The target is RimI from Cryptosporangium, the acetylase of ribosomal protein S18. The modelled binding site covers a helical face where small, nonpolar residues are bordered by arginines, and extends into a neighbouring region rich in aromatic side chains. Every statement about binding here rests on computed structures and interface scores, with nothing measured by experiment.

Target sequence: MSGIDGVAAVRPAADEELAGLAEVEKASEAPFAEAGMVLPAEYMSADALRKCAIVLVAPGPTGTPVGFAAVDVVDGAAHLSQLSVDAAYARQGIGRGLLAAVIGWARRGGLPAVTLTTFRDVPWNAPFYRRYGFVDLDEADLTPGLREARAHEIADGLDEIAPRLAMRRPLRAS

Starting minibinder, 80 residues: MYYDLESMSKEEARKTVAEFLKKYPLSKDLQKQIDEALADPANWEVASDLMELAEEVILEDGPNASEYNDKYDDEDFIRV

Computed backbone of the complex, before any changes:
């Protein structure tokens, strides 16, 4: 077995797991640091996660999550507010499994699209999402909630680290 | 196509996945990921989601979709 099988294990988070997801978020930062990027040390709290429409986790070999996705509903679309995988479990398909589960959840909920914000040029960010059907949104395409999210990121200094953008994936009706 | 493995019998799910993997030239890592998910029925909803995602990517990109570089399929990601 290649450690964990992220696709095979993805499920909704139990309430008692939410507080520990900040550690997964923190553990996902090593590749950014190795690329010379210093991210703010601000992570989603259990209270913030509890307010999400859904939080999905990928459990590791001990059952404790090693990856998660936090999804809100913003302007009627599923907004992927966080997707994090512990760097120790990188390159095992966990991120792909979490993304597939988010897309599946949004489709089953009748939502028309998935949206997110991410770094434009970081290989595991926008280029990754483009391969899975996300398209870049220009300023004119931002819905009010996405514009607000981008304004918050700019105010928090994220764009000073590296260029960022919003993206959208339309979903098939069914 | 929506695959809905989680509502099938074990034999039906295996046959559906086998036919899917023959039909679509997926990367070795993705094939393994789907096959391993089949071992536990609790994972079949996510396996179905993965199959649907892979199929949509292939259909949108046409004959060359199977050649997308799978080194990015397992990359870390964090969004802030």

In the starting model, the binder's third helix lies against the target's helical face, with further contacts from its second and fourth helices and both ends of the chain. Each trial makes one or more substitutions in the incumbent, the best binder design so far.

Trial 1 combines p.Asp73Phe and p.Phe77Asn. Asp73, in the binder's fourth helix, forms a salt bridge with target Arg96 and a hydrogen bond with Tyr132, while Phe77, in the binder's C-terminal tail, rests against target Trp124. The predicted loss is large, and the starting design remains the incumbent. Phe73 lies against target Arg131 without either polar bond, and Asn77 only grazes the target. Losing a charge pair and an aromatic contact probably explains the result, but their shares cannot be separated.

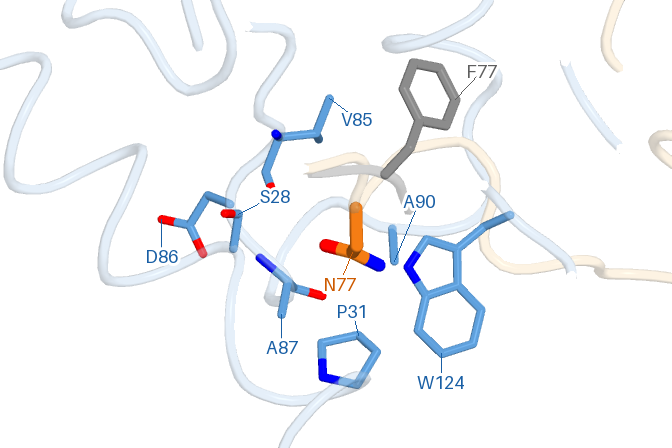
The p.Phe77Asn substitution, with the old side chain in gray, the new one in orange and target residues, including Pro31, Val85 and Trp124, in blue. Here and below, any dashes link polar atoms that lie close in one sampled model; the text goes by what most predictions agree on, which may be fewer bonds.

Trial 2 makes p.Glu52Asn in the third helix, where the glutamate forms a salt bridge with target Arg107. The variant is superior by the score and becomes the incumbent. Asn52 makes no lasting contact, but binder Glu56 now pairs with target Arg107. Binder Val46 loses packing against target Val10, and binder Leu50 against target Arg96 and Ala100. The acid at position 52 may be redundant when another, a helical turn away, can serve the same arginine.

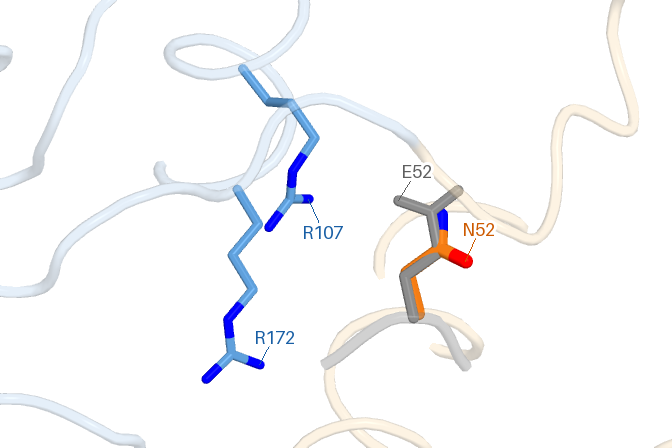
The p.Glu52Asn substitution beside target Arg107 and Arg172.

Trial 3 pairs p.Glu56Arg with p.Ile78Gln. Binder Glu56 bridges to target Arg107 and Arg169, and Ile78, in the tail, touches target Tyr129. The modelled interface deteriorates sharply, and neither substitution is kept. The variant cannot be placed reliably on the target, so its contacts are unknown. Repulsion between the new arginine and the target's arginines is a plausible cause, although this trial does not isolate it.

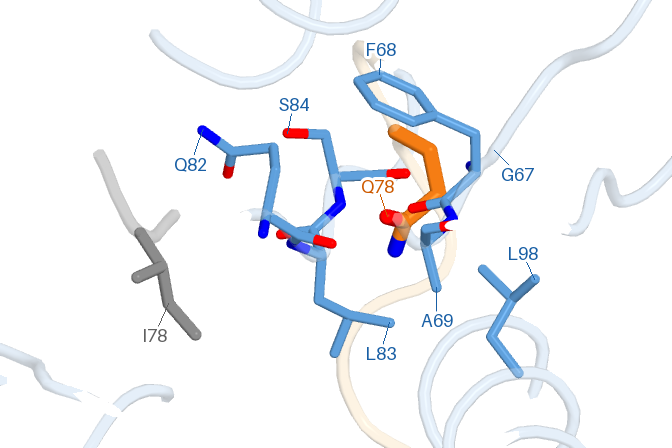
The p.Ile78Gln substitution, with the variant overlaid on the earlier design's pose, near target Phe68, Gln82, Leu83 and Ser84.

Trial 4 tests p.Ile78Gly, removing the side chain that meets target Tyr129. The variant is inferior by the score and is set aside. Gly78 makes only glancing contacts, including with target Phe32, Leu83 and Trp124. Binder Val46 and Leu50 recover some packing, while binder Glu36 approaches the like-charged target Asp5. In this background, the missing nonpolar contact or the closer acids may outweigh what is recovered.

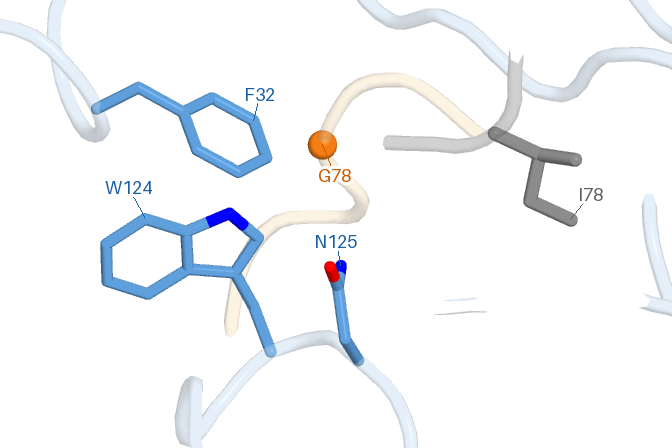
The p.Ile78Gly substitution, with the old binder overlaid on the new pose, near target Phe32, Trp124 and Asn125.

Trial 5 introduces p.Phe77Tyr. In this incumbent, the phenylalanine only brushes target Ser28, Phe32 and Ser84. The score is essentially unchanged, and the incumbent stands. Tyr77 sits against target Pro31, Ala90 and Trp124, and binder Val46, Leu50 and Asp76 also gain packing. The added hydroxyl appears tolerated, but the contacts do not explain why the extra packing brings no benefit.

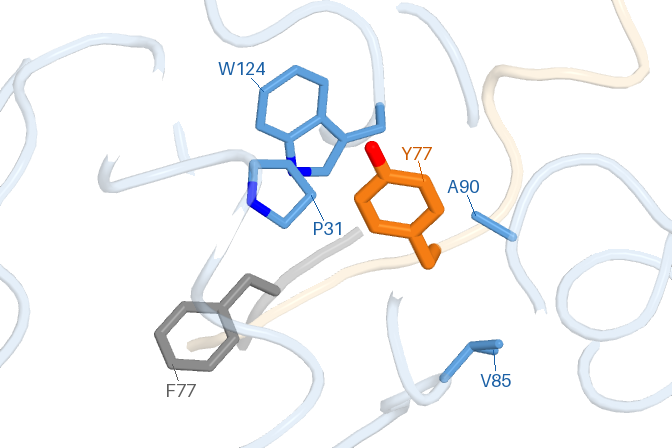
The p.Phe77Tyr substitution, with the old binder overlaid on the new pose, near target Pro31, Ala90 and Trp124.

Trial 6 makes p.Val46Phe in the third helix, where the valine scarcely reaches target Ala9 and Val10. The modelled interface improves, and the substitution is carried forward. Phe46 packs against both residues and also target Gly97, although binder Arg79 loses a hydrogen bond to the backbone of target Glu42. The larger ring probably fills space over these small residues that valine leaves open.

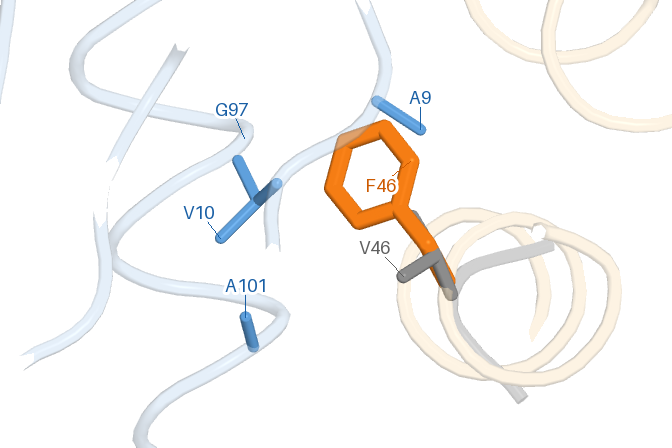
The p.Val46Phe substitution with target Ala9, Val10, Gly97 and Ala101.

Trial 7 applies p.Ile78Gly to the new incumbent, in which the isoleucine contacts target Phe32 and its backbone hydrogen-bonds to target Asn125. There is no clear predicted gain or loss, so Ile78 stays. Gly78 has little contact, but binder Val80 now settles against target Leu80, Ser81 and Tyr129. A rearranged tail may be compensating for the missing side chain.

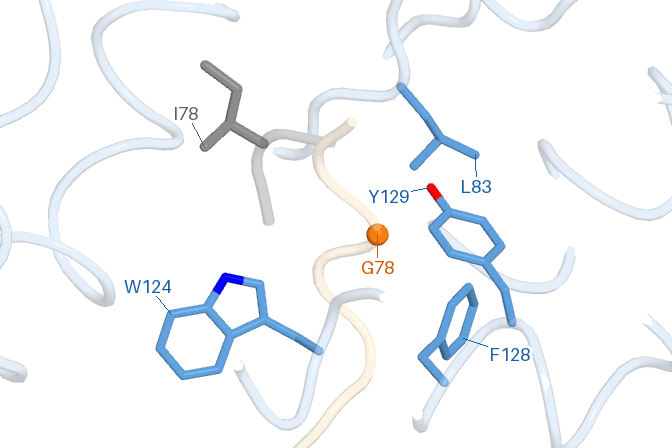
The p.Ile78Gly substitution, with the old binder overlaid on the new pose, near target Leu83, Trp124, Phe128 and Tyr129.

Trial 8 tests p.Leu53Val in the middle of the third helix, where the leucine lies against target Ala100, Ile103 and Tyr132. The variant is level with the incumbent and is not adopted. Val53 keeps the first two contacts but no longer reaches the tyrosine, suggesting that a smaller nonpolar side chain covers this patch adequately.

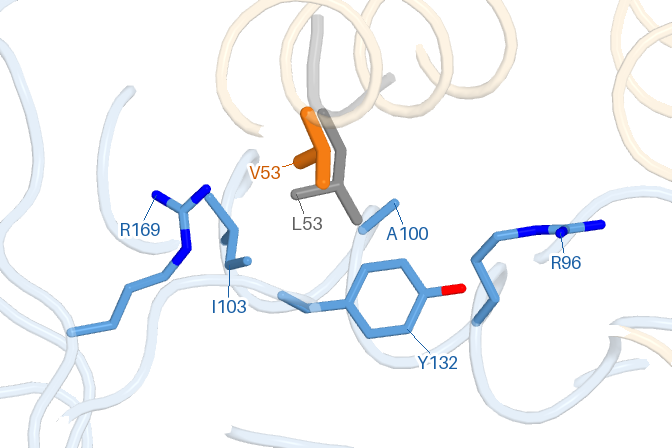
The p.Leu53Val substitution with target Ala100, Ile103 and Tyr132.

Trial 9 combines p.Asp29Leu and p.Glu67Val. Asp29, in the binder's second helix, lightly touches target Arg91, Gln92 and Arg96, and Glu67, in a binder loop, forms a salt bridge with that same Arg96. The result is a predicted gain, and both substitutions enter the incumbent. Leu29 packs against target Gln92, whereas Val67 only skims target Tyr132. Elsewhere, binder Gln33 gains packing against target Gly93, binder Glu60 pairs with target Arg169, and binder Ser66 hydrogen-bonds to the backbone of target Arg131. Binder Leu53 loses contact with target Ile103. The new packing and polar bonds may together outweigh the lost salt bridge, but neither substitution can be credited alone.

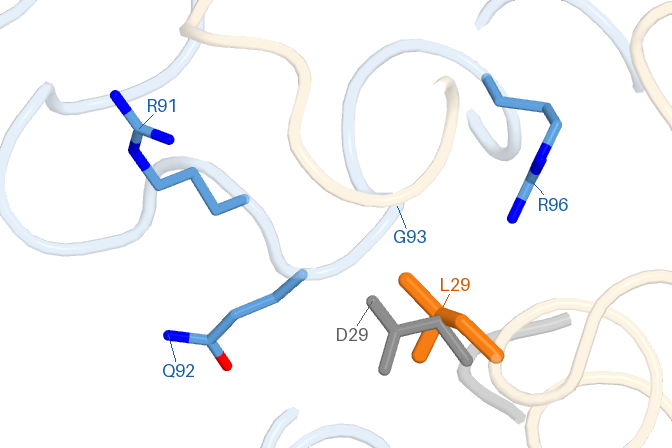
The p.Asp29Leu substitution with target Arg91, Gln92, Gly93 and Arg96.

Trial 10 makes p.Tyr2Asn near the binder's N terminus. The tyrosine lies against target Arg107, Arg172 and Ser174, hydrogen-bonding to Arg107 and the backbone of Arg172. The score holds steady, and the incumbent is retained. Asn2 keeps only a faint contact with target Ser174, so the tyrosine's interactions appear to contribute little overall.

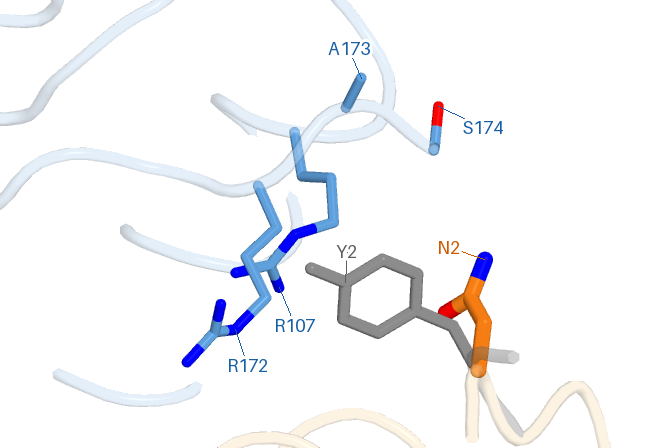
The p.Tyr2Asn substitution with target Arg107, Arg172, Ala173 and Ser174.

Trial 11 joins p.Phe77Tyr and p.Ile78Gly. Binder Phe77 now contacts target Ser28, Pro31, Phe32 and Trp124. Binder Ile78 sits against target Leu83, Trp124 and Phe128 and shares a backbone hydrogen bond with target Val85. The variant is comparable by the score and is not carried forward. Tyr77 meets target Pro31, Ala90 and Trp124, while Gly78 makes only light contact. Binder Val80 trades target Leu83 for Tyr129, and binder Glu36 reaches target Ile4. The tail seems able to adopt alternative arrangements of similar value.

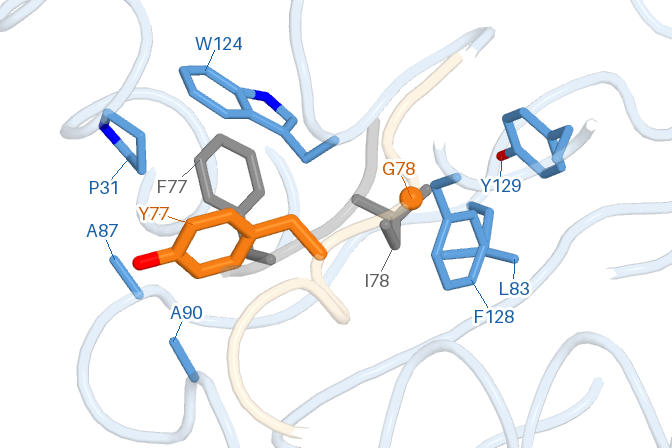
The p.Phe77Tyr and p.Ile78Gly substitutions with target Pro31, Leu83, Ala90, Trp124 and Phe128.

Trial 12 makes p.Asp49Ala and p.Leu53Tyr, both in the third helix. The aspartate lies over target Ala100 and Ala101 and forms a salt bridge with Arg108, and the leucine contacts target Ala100 and Tyr132. The variant is far inferior by the score and is discarded. Ala49 loses the salt bridge and most of its packing, while Tyr53 touches target Arg96, Ala100, Ile103 and Tyr132. Binder Leu30 and Gln33 lose their interactions with target Arg96, and binder Glu60 loses its bridge to target Arg169. The missing charge, displacement of neighbours by the bulky ring, or both could be responsible.

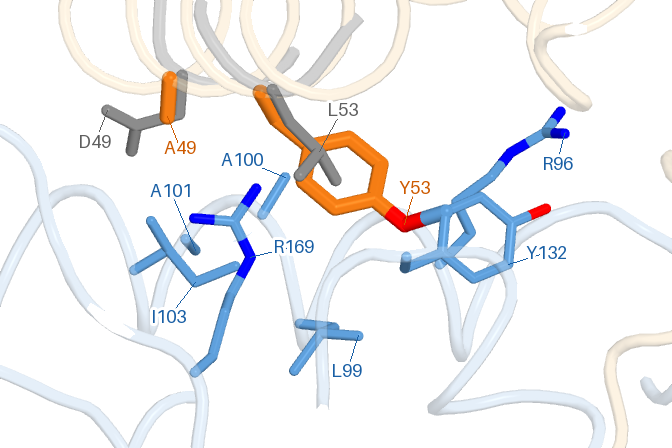
The p.Leu53Tyr and p.Asp49Ala substitutions with target Arg96, Ala100, Ala101, Ile103 and Tyr132.

Trial 13 tests p.Ile78Gly alone in the present incumbent, where the isoleucine contacts target Leu83, Val85, Trp124 and Phe128. The modelled interface neither improves nor deteriorates appreciably, and Ile78 is retained. Gly78 hardly engages the target, binder Arg79 loses packing against target Leu39, and binder Val80 against target Leu83. The contacts do not explain why these losses cost so little.

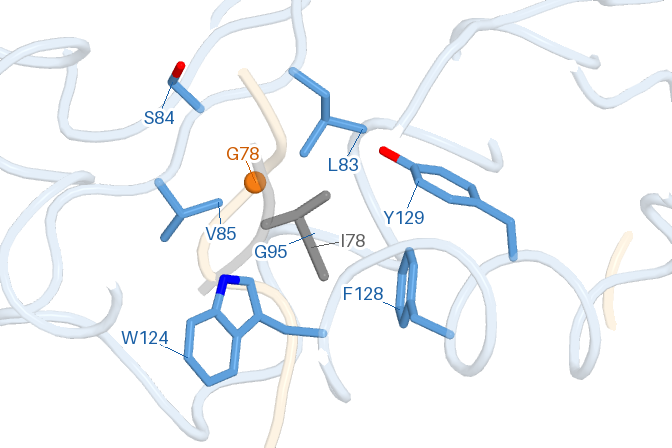
The p.Ile78Gly substitution with target Leu83, Val85, Trp124 and Phe128.

Trial 14 introduces p.Glu60Asp, shortening a third-helix acid that pairs with target Arg169. The outcome is neutral, and the incumbent stands. Asp60 forms a salt bridge with target Arg172 instead, and binder Ser66 loses its hydrogen bond to target Arg131. With two arginines nearby, either length of acid can apparently find a partner.

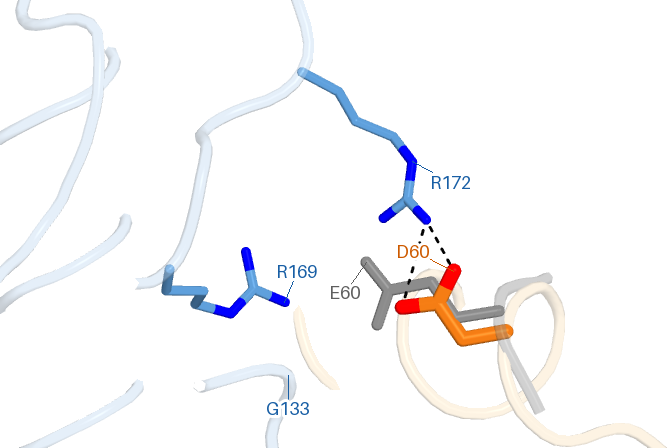
The p.Glu60Asp substitution with target Gly133, Arg169 and Arg172.

Trial 15 makes p.Ile78Ser, placing a small polar residue where isoleucine meets target Leu83, Trp124 and Phe128. The score is about the same, and the substitution is not kept. Ser78 has only marginal contacts and lacks the backbone bond to target Val85. As with glycine in this background, nonpolar bulk here seems dispensable.

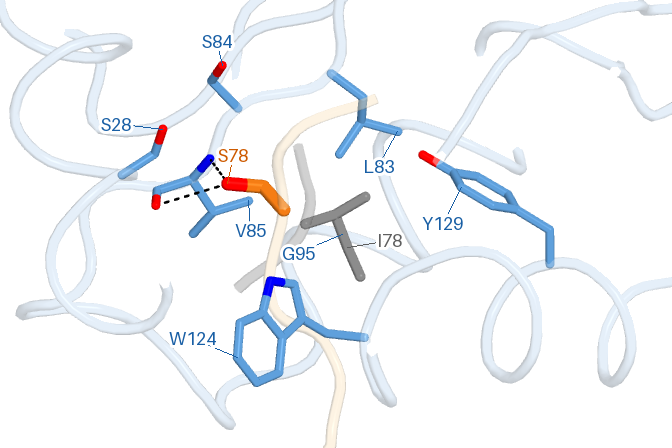
The p.Ile78Ser substitution with target Ser28, Leu83, Ser84, Val85 and Trp124.

Trial 16 combines p.Tyr2Ile and p.Ile78Phe. The tyrosine engages target Arg107, Arg172 and Ser174, and the isoleucine engages target Leu83, Val85, Trp124 and Phe128. No clear change is predicted, and the incumbent remains. Ile2 rests against target Arg107, and Phe78 against target Val85 and Trp124. Target Arg172 gains a hydrogen bond with the backbone of binder Met1 and a salt bridge with binder Glu56. Both substituted positions appear permissive, although offsetting effects cannot be excluded.

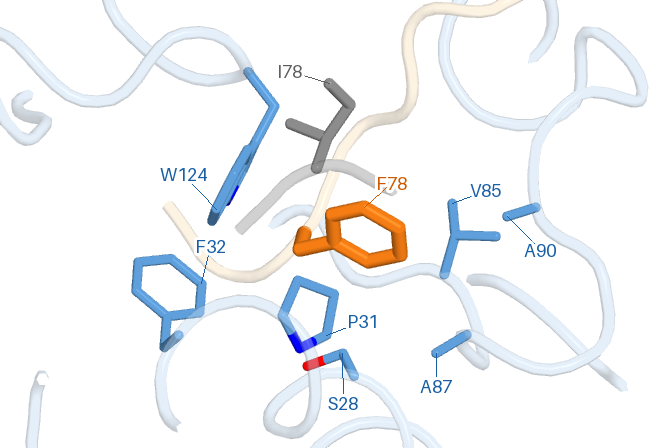
The p.Ile78Phe substitution with target Pro31, Phe32, Val85 and Trp124.

Trial 17 pairs p.Tyr2Trp with p.Leu30Arg. Binder Tyr2 hydrogen-bonds to target Arg107 and Arg172, and Leu30, in the second helix, lies against target Arg96. The result is a predicted loss, and both substitutions are dropped. Trp2 contacts target Arg107 and Ser174 without the hydrogen bonds. Arg30 hydrogen-bonds to target Tyr132 but brings its positive charge close to Arg96. Binder Gln33 and Ser66 lose hydrogen bonds to target Arg96 and Arg131, respectively, while binder Leu53 and Phe77 gain some packing. Because position 2 tolerates other residues, repulsion at position 30 is the likelier cause, though it is not tested alone.

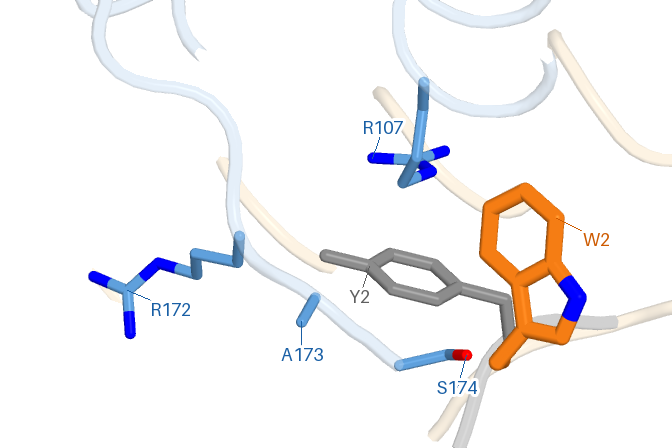
The p.Tyr2Trp substitution with target Arg107, Arg172, Ala173 and Ser174.

Trial 18 tests p.Ile78Gln alone, replacing the side chain that sits against target Leu83, Trp124 and Phe128. The variant is roughly equal by the score and does not displace the incumbent. Gln78 preserves packing against target Leu83 and Phe128 and the backbone bond to Val85, and adds a hydrogen bond to the backbone of Trp124. This tolerance points to p.Glu56Arg as the likely source of the large loss in trial 3, although the backgrounds differ.

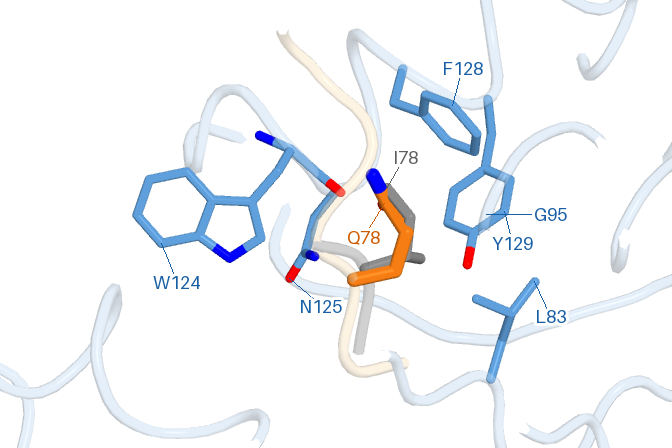
The p.Ile78Gln substitution with target Leu83, Trp124, Asn125 and Phe128.

The best design overall is the incumbent from trial 9, carrying p.Asp29Leu, p.Val46Phe, p.Glu52Asn and p.Glu67Val. It is far superior to the starting design by the score, and its interface is predicted with confidence.

Final sequence: MYYDLESMSKEEARKTVAEFLKKYPLSKLLQKQIDEALADPANWEFASDLMNLAEEVILEDGPNASVYNDKYDDEDFIRV

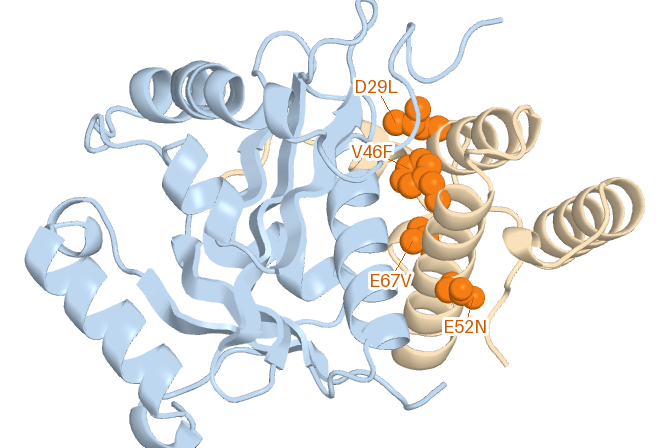
The whole final complex, with the target in pale blue, the binder in pale orange and the side chains that differ from the start as orange spheres.

The predictions favor a binder whose third helix covers the target's nonpolar face and presents acids to the surrounding arginines. At binder position 46, phenylalanine is preferred to valine over target Ala9, Val10 and Gly97, and at position 53 either leucine or valine suits target Ala100. Binder Glu45 and Asp49 pair with target Arg108, binder Glu56 with target Arg107 and Arg169, and binder Asp73 with target Arg96, while position 60 accepts either acid. Not every acid helps: asparagine is favored at 52, as is the combination of leucine at 29 and valine at 67. In the tail, phenylalanine and tyrosine serve about equally at 77, beside target Trp124. Positions 2 and 78 accept varied side chains despite their extensive contacts, although glycine at 78 is unfavorable in one earlier background.

The predictions disfavor variants that put positive charge at binder position 30 or 56, next to the target's arginines. They also disfavor removing binder Asp49 while enlarging position 53, and losing binder Asp73 together with the ring at 77. Each of these cautions comes from paired substitutions, so the part played by any single residue remains an inference.